Side-chain changes in a minibinder directed at the thioesterase YigI

The starting design was a 65-residue minibinder whose strands and helix were modelled against two loops and a strand of its target, the medium/long-chain acyl-CoA thioesterase YigI from Alphaproteobacteria.

Target sequence: MVVKEEGPSGFQQLLGYRLTEWTEGQAVLELDMDHKHTNRAGVLHGGVLATLIDTACGFAATFCPLPGRVRRVVTLSLTTNFTGQARHGTLRAVAKKTGGGSRIVFCQADVVDEHGKLIASGQGSFRYRSGSEHPEGVAL

Starting design: MYLIRLEKEKVSVYQVNGEPILKGSFPRDDRKMRRKVFRHARKYYDLIKSFDEEGNIVFRLRRKQ

Predicted structure:
């Protein structure tokens, strides 16, 4: 049996965000804004913000530092408030697990710019895929 | 390939396919997590010890033959 290494998703490659911190129940993503992230007014697209919140929350829920093991979730719901605008610079999405049970987990995340200004905030509910409800996860 | 880096206050696990990608980190004094991670690593991988430029212990994890 061949165990495969899991790389970044196609969407991660397209958007260019990176995971910079990942601990139990917490995660931080960073994104350097580029033209492709903006709407016609040159403002950071709300869809990018929603993606950062969803993805950061997903990482916060799926901490698994065991080599060759992973945990996976599916997003059930996501609510995002767009509280500020950004036109350039580096964004940080900071997520934490906030509650839940064995199968369903709740997370929240804030996206801030380089100056600490809140650009968006949100929360979501997620369901663990089979086997991922366990901290040891499943094999790749 | 995976790397396990032991820093003064934390242990970090990376997946390396070119650039290192963080897989997770935890406090160095978390004995339960350290035991779990290394027990799992030794079960499936050969651990090759080295040191980074700051003197931190780094284990490279190679698939067992």
């Amino acid at each position: 049996m061949v165990v495969k290494e899991e790389g970044p998703s196609g969407f991660q490659q397209l958007l260019g965000y990176r995971l910079t911190e990942w601990t139990e129940g917490q995660a931080v993503l960073e994104l350097d804004m580029d033209h492709k992230h903006t709407n016609r007014a040159g403002v950071l697209h709300g869809g990018v913000l929603a993606t950062l919140i969803d993805t950061a929350c997903g990482f916060a829920a799926t901490f698994c530092p065991l080599p060759g093991r992973v945990r996976r979730v599916v997003t059930l719901s996501l609510t995002t408030n767009f509280t500020g605008q950004a036109r350039h610079g580096t964004l940080r999405a900071v997520a934490k697990k906030t509650g839940g049970g064995s199968r369903i987990v709740f997370c929240q995340a804030d996206v801030v710019d380089e100056h600490g200004k809140l650009i968006a905030s949100g929360q979501g509910s997620f369901r663990y895929r089979s086997g991922s409800e366990h901290p040891e996860g499943v094999a790749l | 390939m995976y790397l396990i880096r032991l820093e003064k206050e934390k242990v970090s696990v990376y997946q390396v396919n070119g650039e290192p990608i963080l897989k997770g980190s935890f406090p160095r004094d978390d004995r339960k997590m350290r035991r779990k991670v290394f027990r799992h690593a030794r079960k499936y991988y050969d651990l090759i010890k080295s040191f980074d430029e700051e003197g931190n212990i780094v284990f490279r994890l190679r698939r067992k033959q």

Most contacts involved the target loop from Cys64 to Arg69. Binder residues Tyr2, Lys23 and His40 hydrogen-bonded to its backbone, while Val13, Phe26, Lys36, Val37, Tyr45 and Leu61 gathered around its nonpolar Pro65, Leu66 and Pro67. Binder Leu22 lay against target Glu21 and Trp22, binder Ser25 paired backbone to backbone with that tryptophan, and binder Gln15 bonded to the backbone of target Glu6. All structures and binding changes described here are computational predictions, not experimental observations.

Trial 1 introduced R63E in the binder's fifth strand, and the variant ranked far lower than the start. Arg63 had no consistent target contact, and the variant could not be placed reliably on the target. Repulsion from nearby target Glu5 is conceivable, but the contacts do not explain the result.

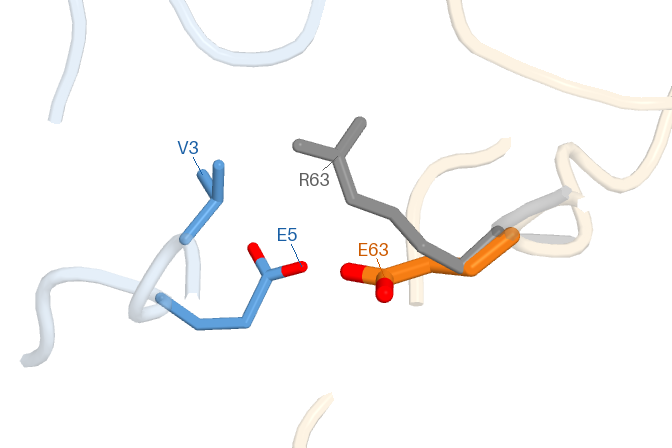
R63E overlaid on the earlier design's pose, with the old side chain gray, the new one orange, and target Val3 and Glu5 blue. The close-ups each come from a single predicted structure, whose polar contacts are dashed; a bond that most other predictions lack is treated as absent in the text.

In trial 2, the helix mutation A41V gave a large predicted loss. Binder Ala41 had only grazed target Pro67, and the valine variant had no dependable binding geometry. A branched side chain may be too bulky for the space beside the proline.

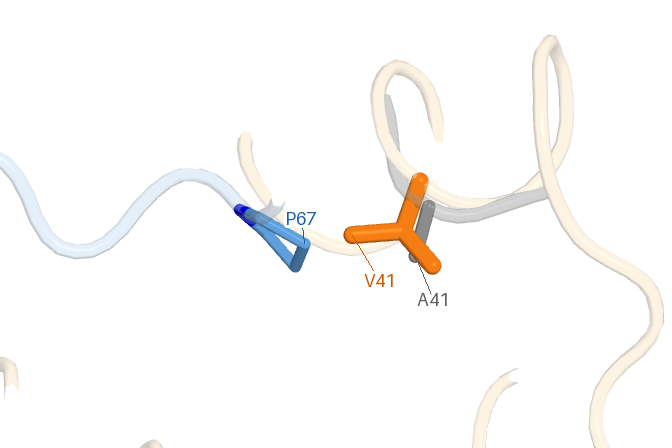
A41V overlaid on the earlier design's pose, beside target Pro67.

P20Y, in the third strand, produced a better predicted binder in trial 3 and was carried forward. Neither proline nor tyrosine engaged the target persistently, and binder Val13 lost its contact with target Pro65. Tyrosine generally suits a strand better than proline does, but the contacts leave the gain unexplained.

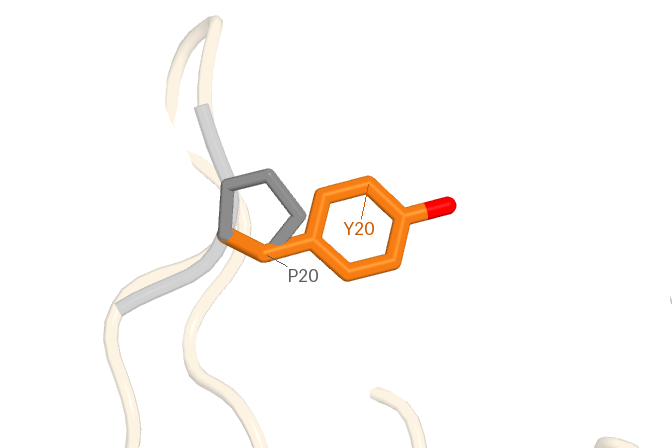
P20Y, with no target residue near enough to be drawn.

Trial 4 added Q15M in the second strand, which was expected to enhance affinity and made P20Y/Q15M the running best. In the P20Y design, Gln15 only brushed target Glu5 and Glu6, whereas methionine settled against both. Its flexible, nonpolar chain probably fits the carbon portions of these glutamates.

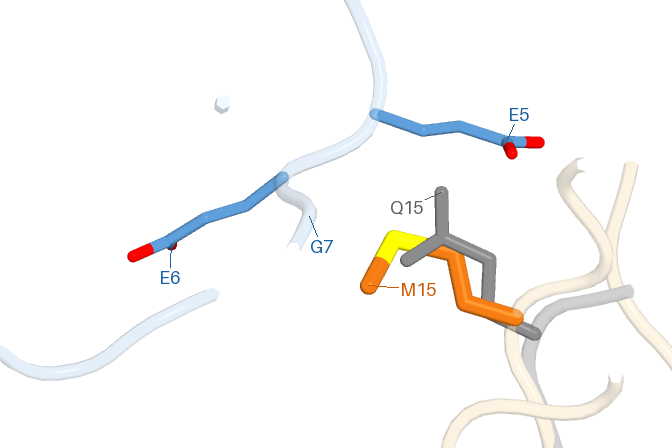
Q15M with target Glu5, Glu6 and Gly7.

With G24A in the third strand, the trial 5 variant ranked far lower than the running best. Glycine had lightly touched target Trp22, Phe63 and Pro65. Alanine pressed against the latter two, but binder Leu22 lost contact with target Trp22, and binder Val37 with target Leu66. The added methyl group may have wedged apart closely fitted surfaces.

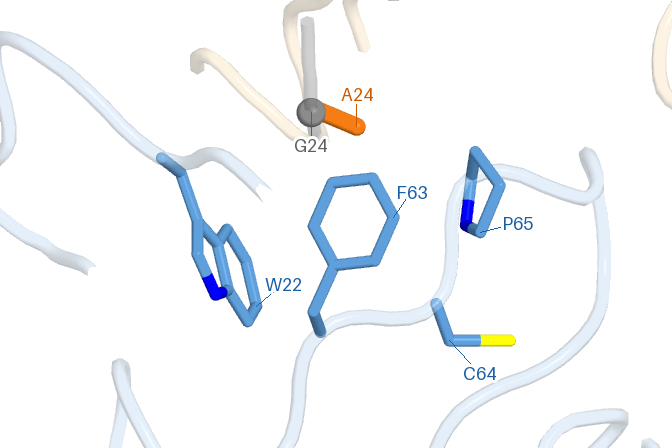
G24A with target Trp22, Phe63, Cys64 and Pro65.

Trial 6 changed the next residue with S25T, leaving predicted binding about the same. The backbone hydrogen bond to target Trp22 persisted, although binder Leu22 lost a contact that it made with target Leu19 in the running best. A bond between backbones presumably tolerates either small side chain.

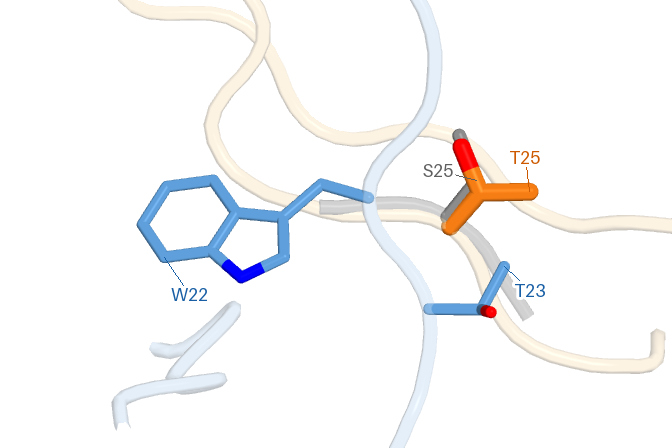
S25T beside target Trp22 and Thr23.

In the same strand, I21T gave a much poorer predicted binder in trial 7. Isoleucine had skimmed target Gly7 and Pro8, while threonine made no lasting contact, and binder Leu22 again lost target Leu19. Since S25T tolerated that loss, the contacts explain little, though the larger, nonpolar isoleucine may support the strand's position.

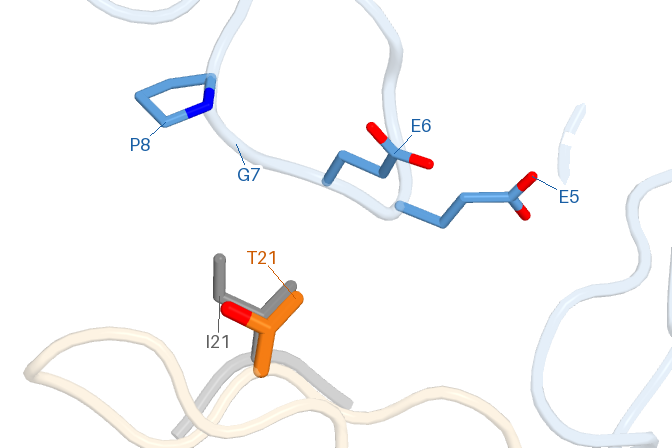
I21T with target residues Glu5 to Pro8.

Trial 8 returned to the second strand with M15K, which was expected to reduce affinity sharply. Lysine kept methionine's contact with target Glu5 but not with Glu6, and formed no salt bridge with either. Fit against these glutamates appears to matter more than opposite charge.

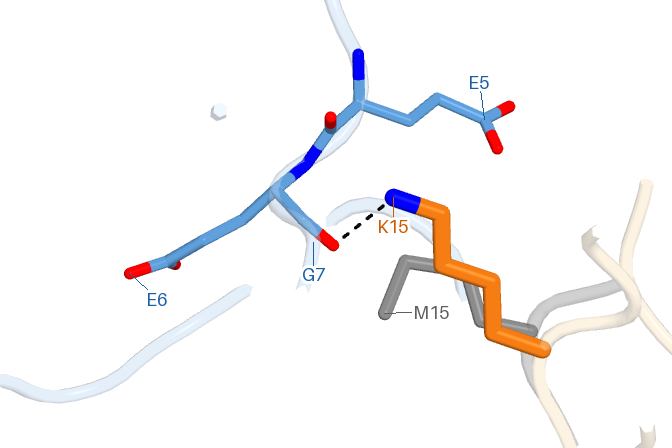
M15K with target Glu5, Glu6 and Gly7.

The helix mutation V37Y brought a large predicted loss in trial 9. Valine had rested on target Leu66, and tyrosine also reached Pro65 and Pro67. Binder Met33 gained contact with target Pro65, while binder Lys36 lost Leu66. Despite its wider reach, the ring may have disturbed the seating of the helix.

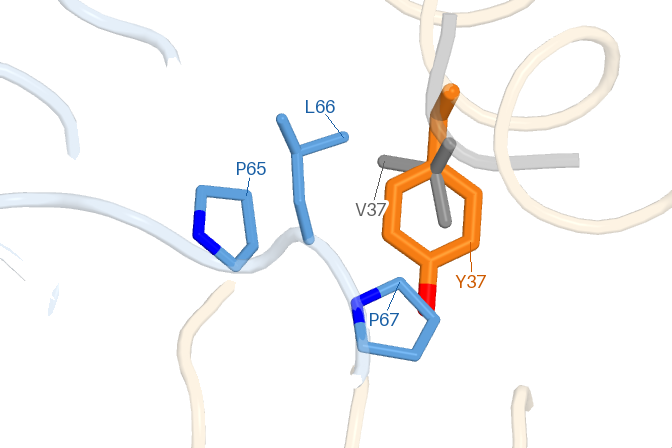
V37Y with target Pro65, Leu66 and Pro67.

Trial 10 placed K23A in the third strand, and the design ranked lower. Lysine had stretched along target Pro65, Leu66 and Pro67 and hydrogen-bonded to the backbone of Cys64 and Arg69. Alanine made only glancing contact with target Trp22, Cys64 and Pro65, so the loss probably reflects both the missing bonds and the missing carbon chain.

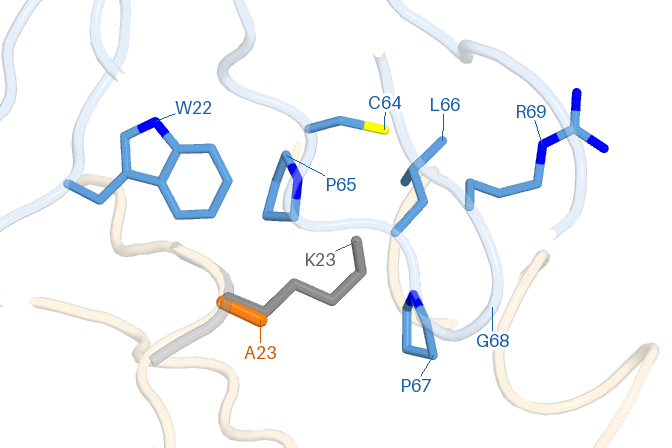
K23A with target Trp22 and the loop from Cys64 to Arg69.

In trial 11, M15H made no appreciable difference to predicted binding, and methionine was retained. Histidine lay against target Glu6 but gave up Glu5. Taken with M15K, this suggests that contact with Glu6 may be the more useful of the two.

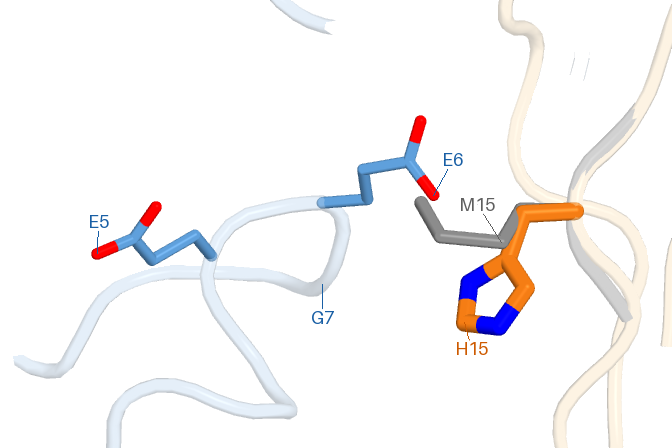
M15H with target Glu5, Glu6 and Gly7.

The K23L variant of trial 12 was a poorer predicted binder. Like alanine, leucine lost both of lysine's hydrogen bonds and only brushed target Trp22, Cys64 and Pro65, although binder Val13 gained contact with target Pro67. Nonpolar bulk alone apparently could not replace lysine.

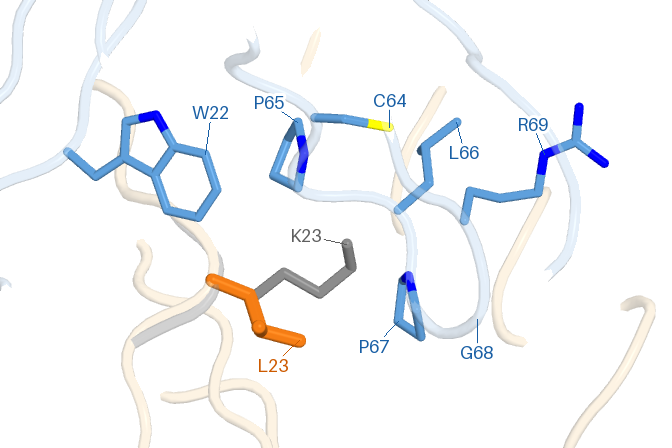
K23L with target Trp22 and the loop from Cys64 to Arg69.

Trial 13 made H40M in the helix, for a predicted loss. Methionine preserved histidine's contacts with target Leu66, Pro67 and Arg69, and binder Met33 gained target Pro65. The hydrogen bond to the backbone of Pro67 disappeared, however, and its loss without a polar replacement was the likely cost.

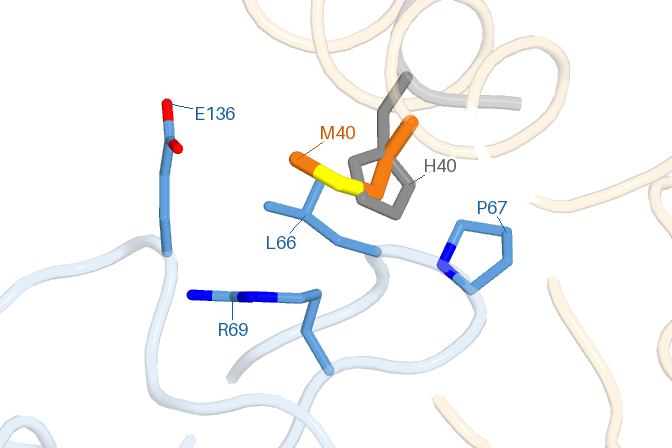
H40M with target Leu66, Pro67, Arg69 and Glu136.

At the same position, H40Y ranked about level with the running best in trial 14 and was not adopted. Tyrosine kept target Leu66 and Arg69 but exchanged its hold on Pro67 for contact and a hydrogen bond with target Glu136. Binder Arg39 formed a salt bridge to that glutamate, and binder Met33 and Val37 gained target Pro65 and Pro67, respectively. Together these may have offset the lost bond.

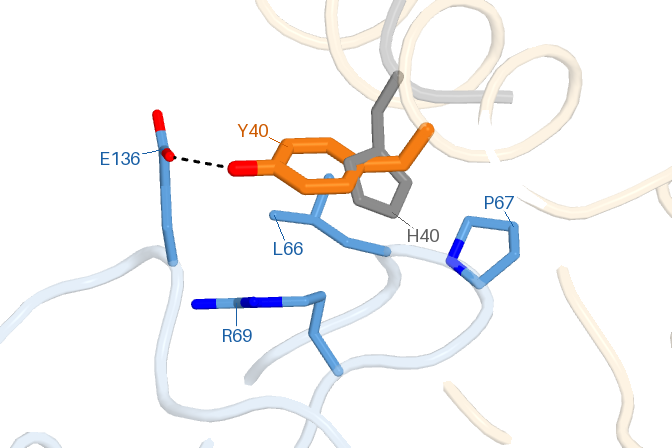
H40Y with target Leu66, Pro67, Arg69 and Glu136.

In trial 15, K23M was expected to reduce affinity greatly. Methionine approaches lysine in length but lacks its amino group, and it made only marginal contact with target Trp22, Cys64 and Pro65. The missing hydrogen bonds probably contributed, but the contacts do not show why it fared worse than alanine or leucine.

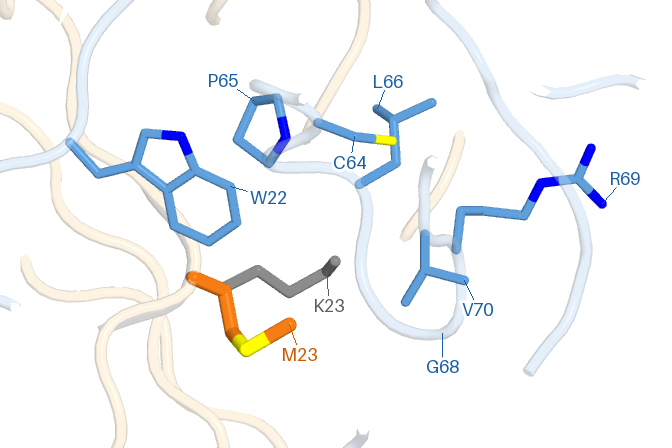
K23M with target Trp22 and loop residues including Cys64, Pro65 and Arg69.

Trial 16 tested K23Y, which left predicted affinity essentially unchanged, and lysine stayed. Tyrosine lay along target Pro65, Leu66 and Arg69 and kept the bond to the Arg69 backbone, though not the one to Cys64. Of the replacements tried here, only tyrosine had a side-chain hydrogen-bond donor, suggesting that a long reach to the loop backbone matters more than positive charge.

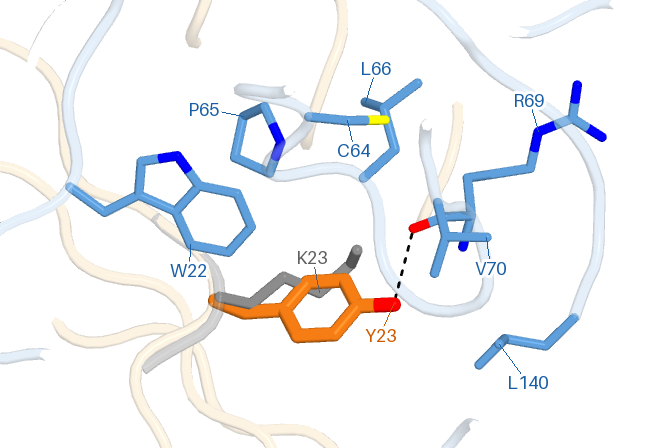
K23Y with target residues including Trp22, Pro65, Leu66 and Arg69.

Y2V, in the first strand, ranked far lower in trial 17. Tyrosine had spanned target Glu5, Pro67 and Gly68 and bonded to the Gly68 backbone, whereas valine reached only Pro67. Binder His40 also lost its bond to target Pro67, and binder Lys36 its contact with target Leu66. New contacts from binder Met33, Val37 and Ala41 to the loop's prolines seemingly could not compensate.

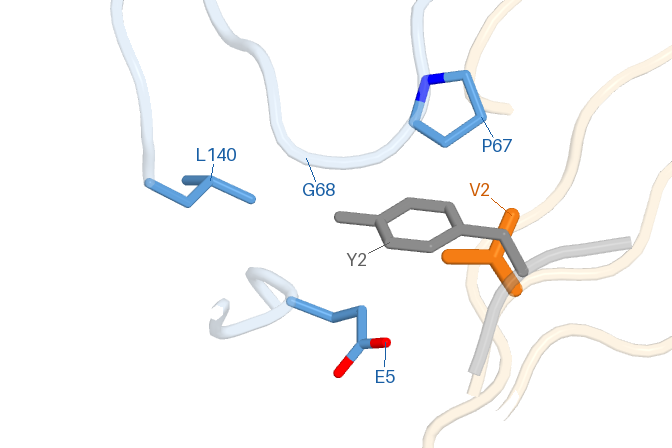
Y2V with target Glu5, Pro67, Gly68 and Leu140.

Trial 18 introduced V16K in the second strand and yielded a poorer predicted binder. Valine had grazed target Glu5, lysine found no regular partner, and binder Leu22 lost target Leu19. These small changes give no clear cause, though once more a lysine failed to form a salt bridge with the acidic loop.

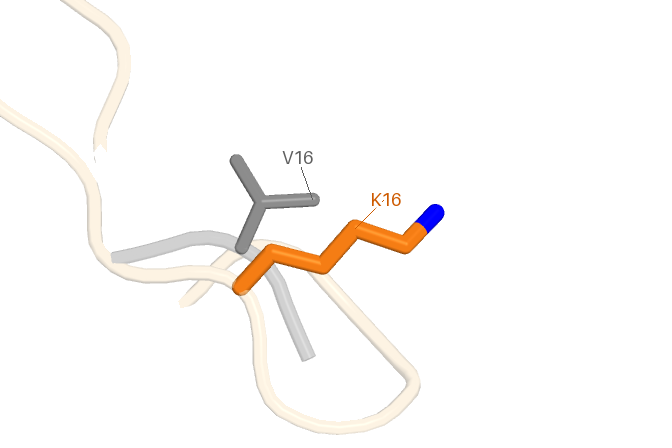
V16K, with no target residue near enough to be drawn.

The best design overall was P20Y/Q15M, which ranked far higher than the start and had a confidently predicted interface.

Final design: MYLIRLEKEKVSVYMVNGEYILKGSFPRDDRKMRRKVFRHARKYYDLIKSFDEEGNIVFRLRRKQ

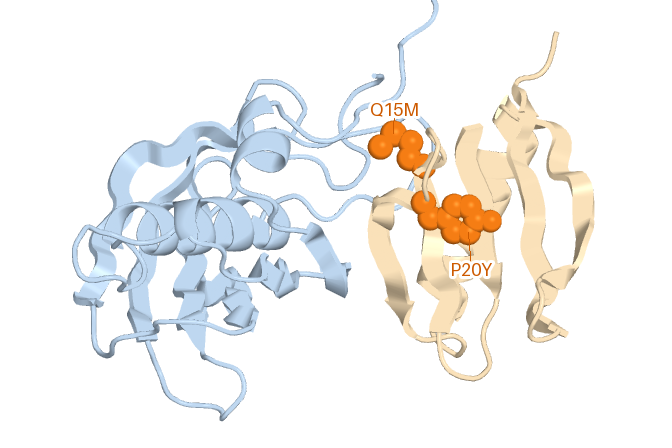
The final complex, with the target pale blue, the binder pale orange, and the side chains of binder Tyr20 and Met15 as orange spheres.

The predictions favor a binder that both covers the target's Cys64 to Arg69 loop and hydrogen-bonds to its backbone. On the binder, this means tyrosine at position 2, a long donor such as lysine or tyrosine at 23, and histidine at 40, where a tyrosine bonding to target Glu136 does about as well. They also favor methionine or histidine at 15 against target Glu6, serine or threonine at 25 with its backbone paired to target Trp22, and tyrosine over proline at 20. They weigh against added bulk at binder Gly24, Val37 and Ala41, nonpolar replacements for the donors at 2, 23 and 40, lysine at 15 or 16, threonine at 21 and glutamate at 63.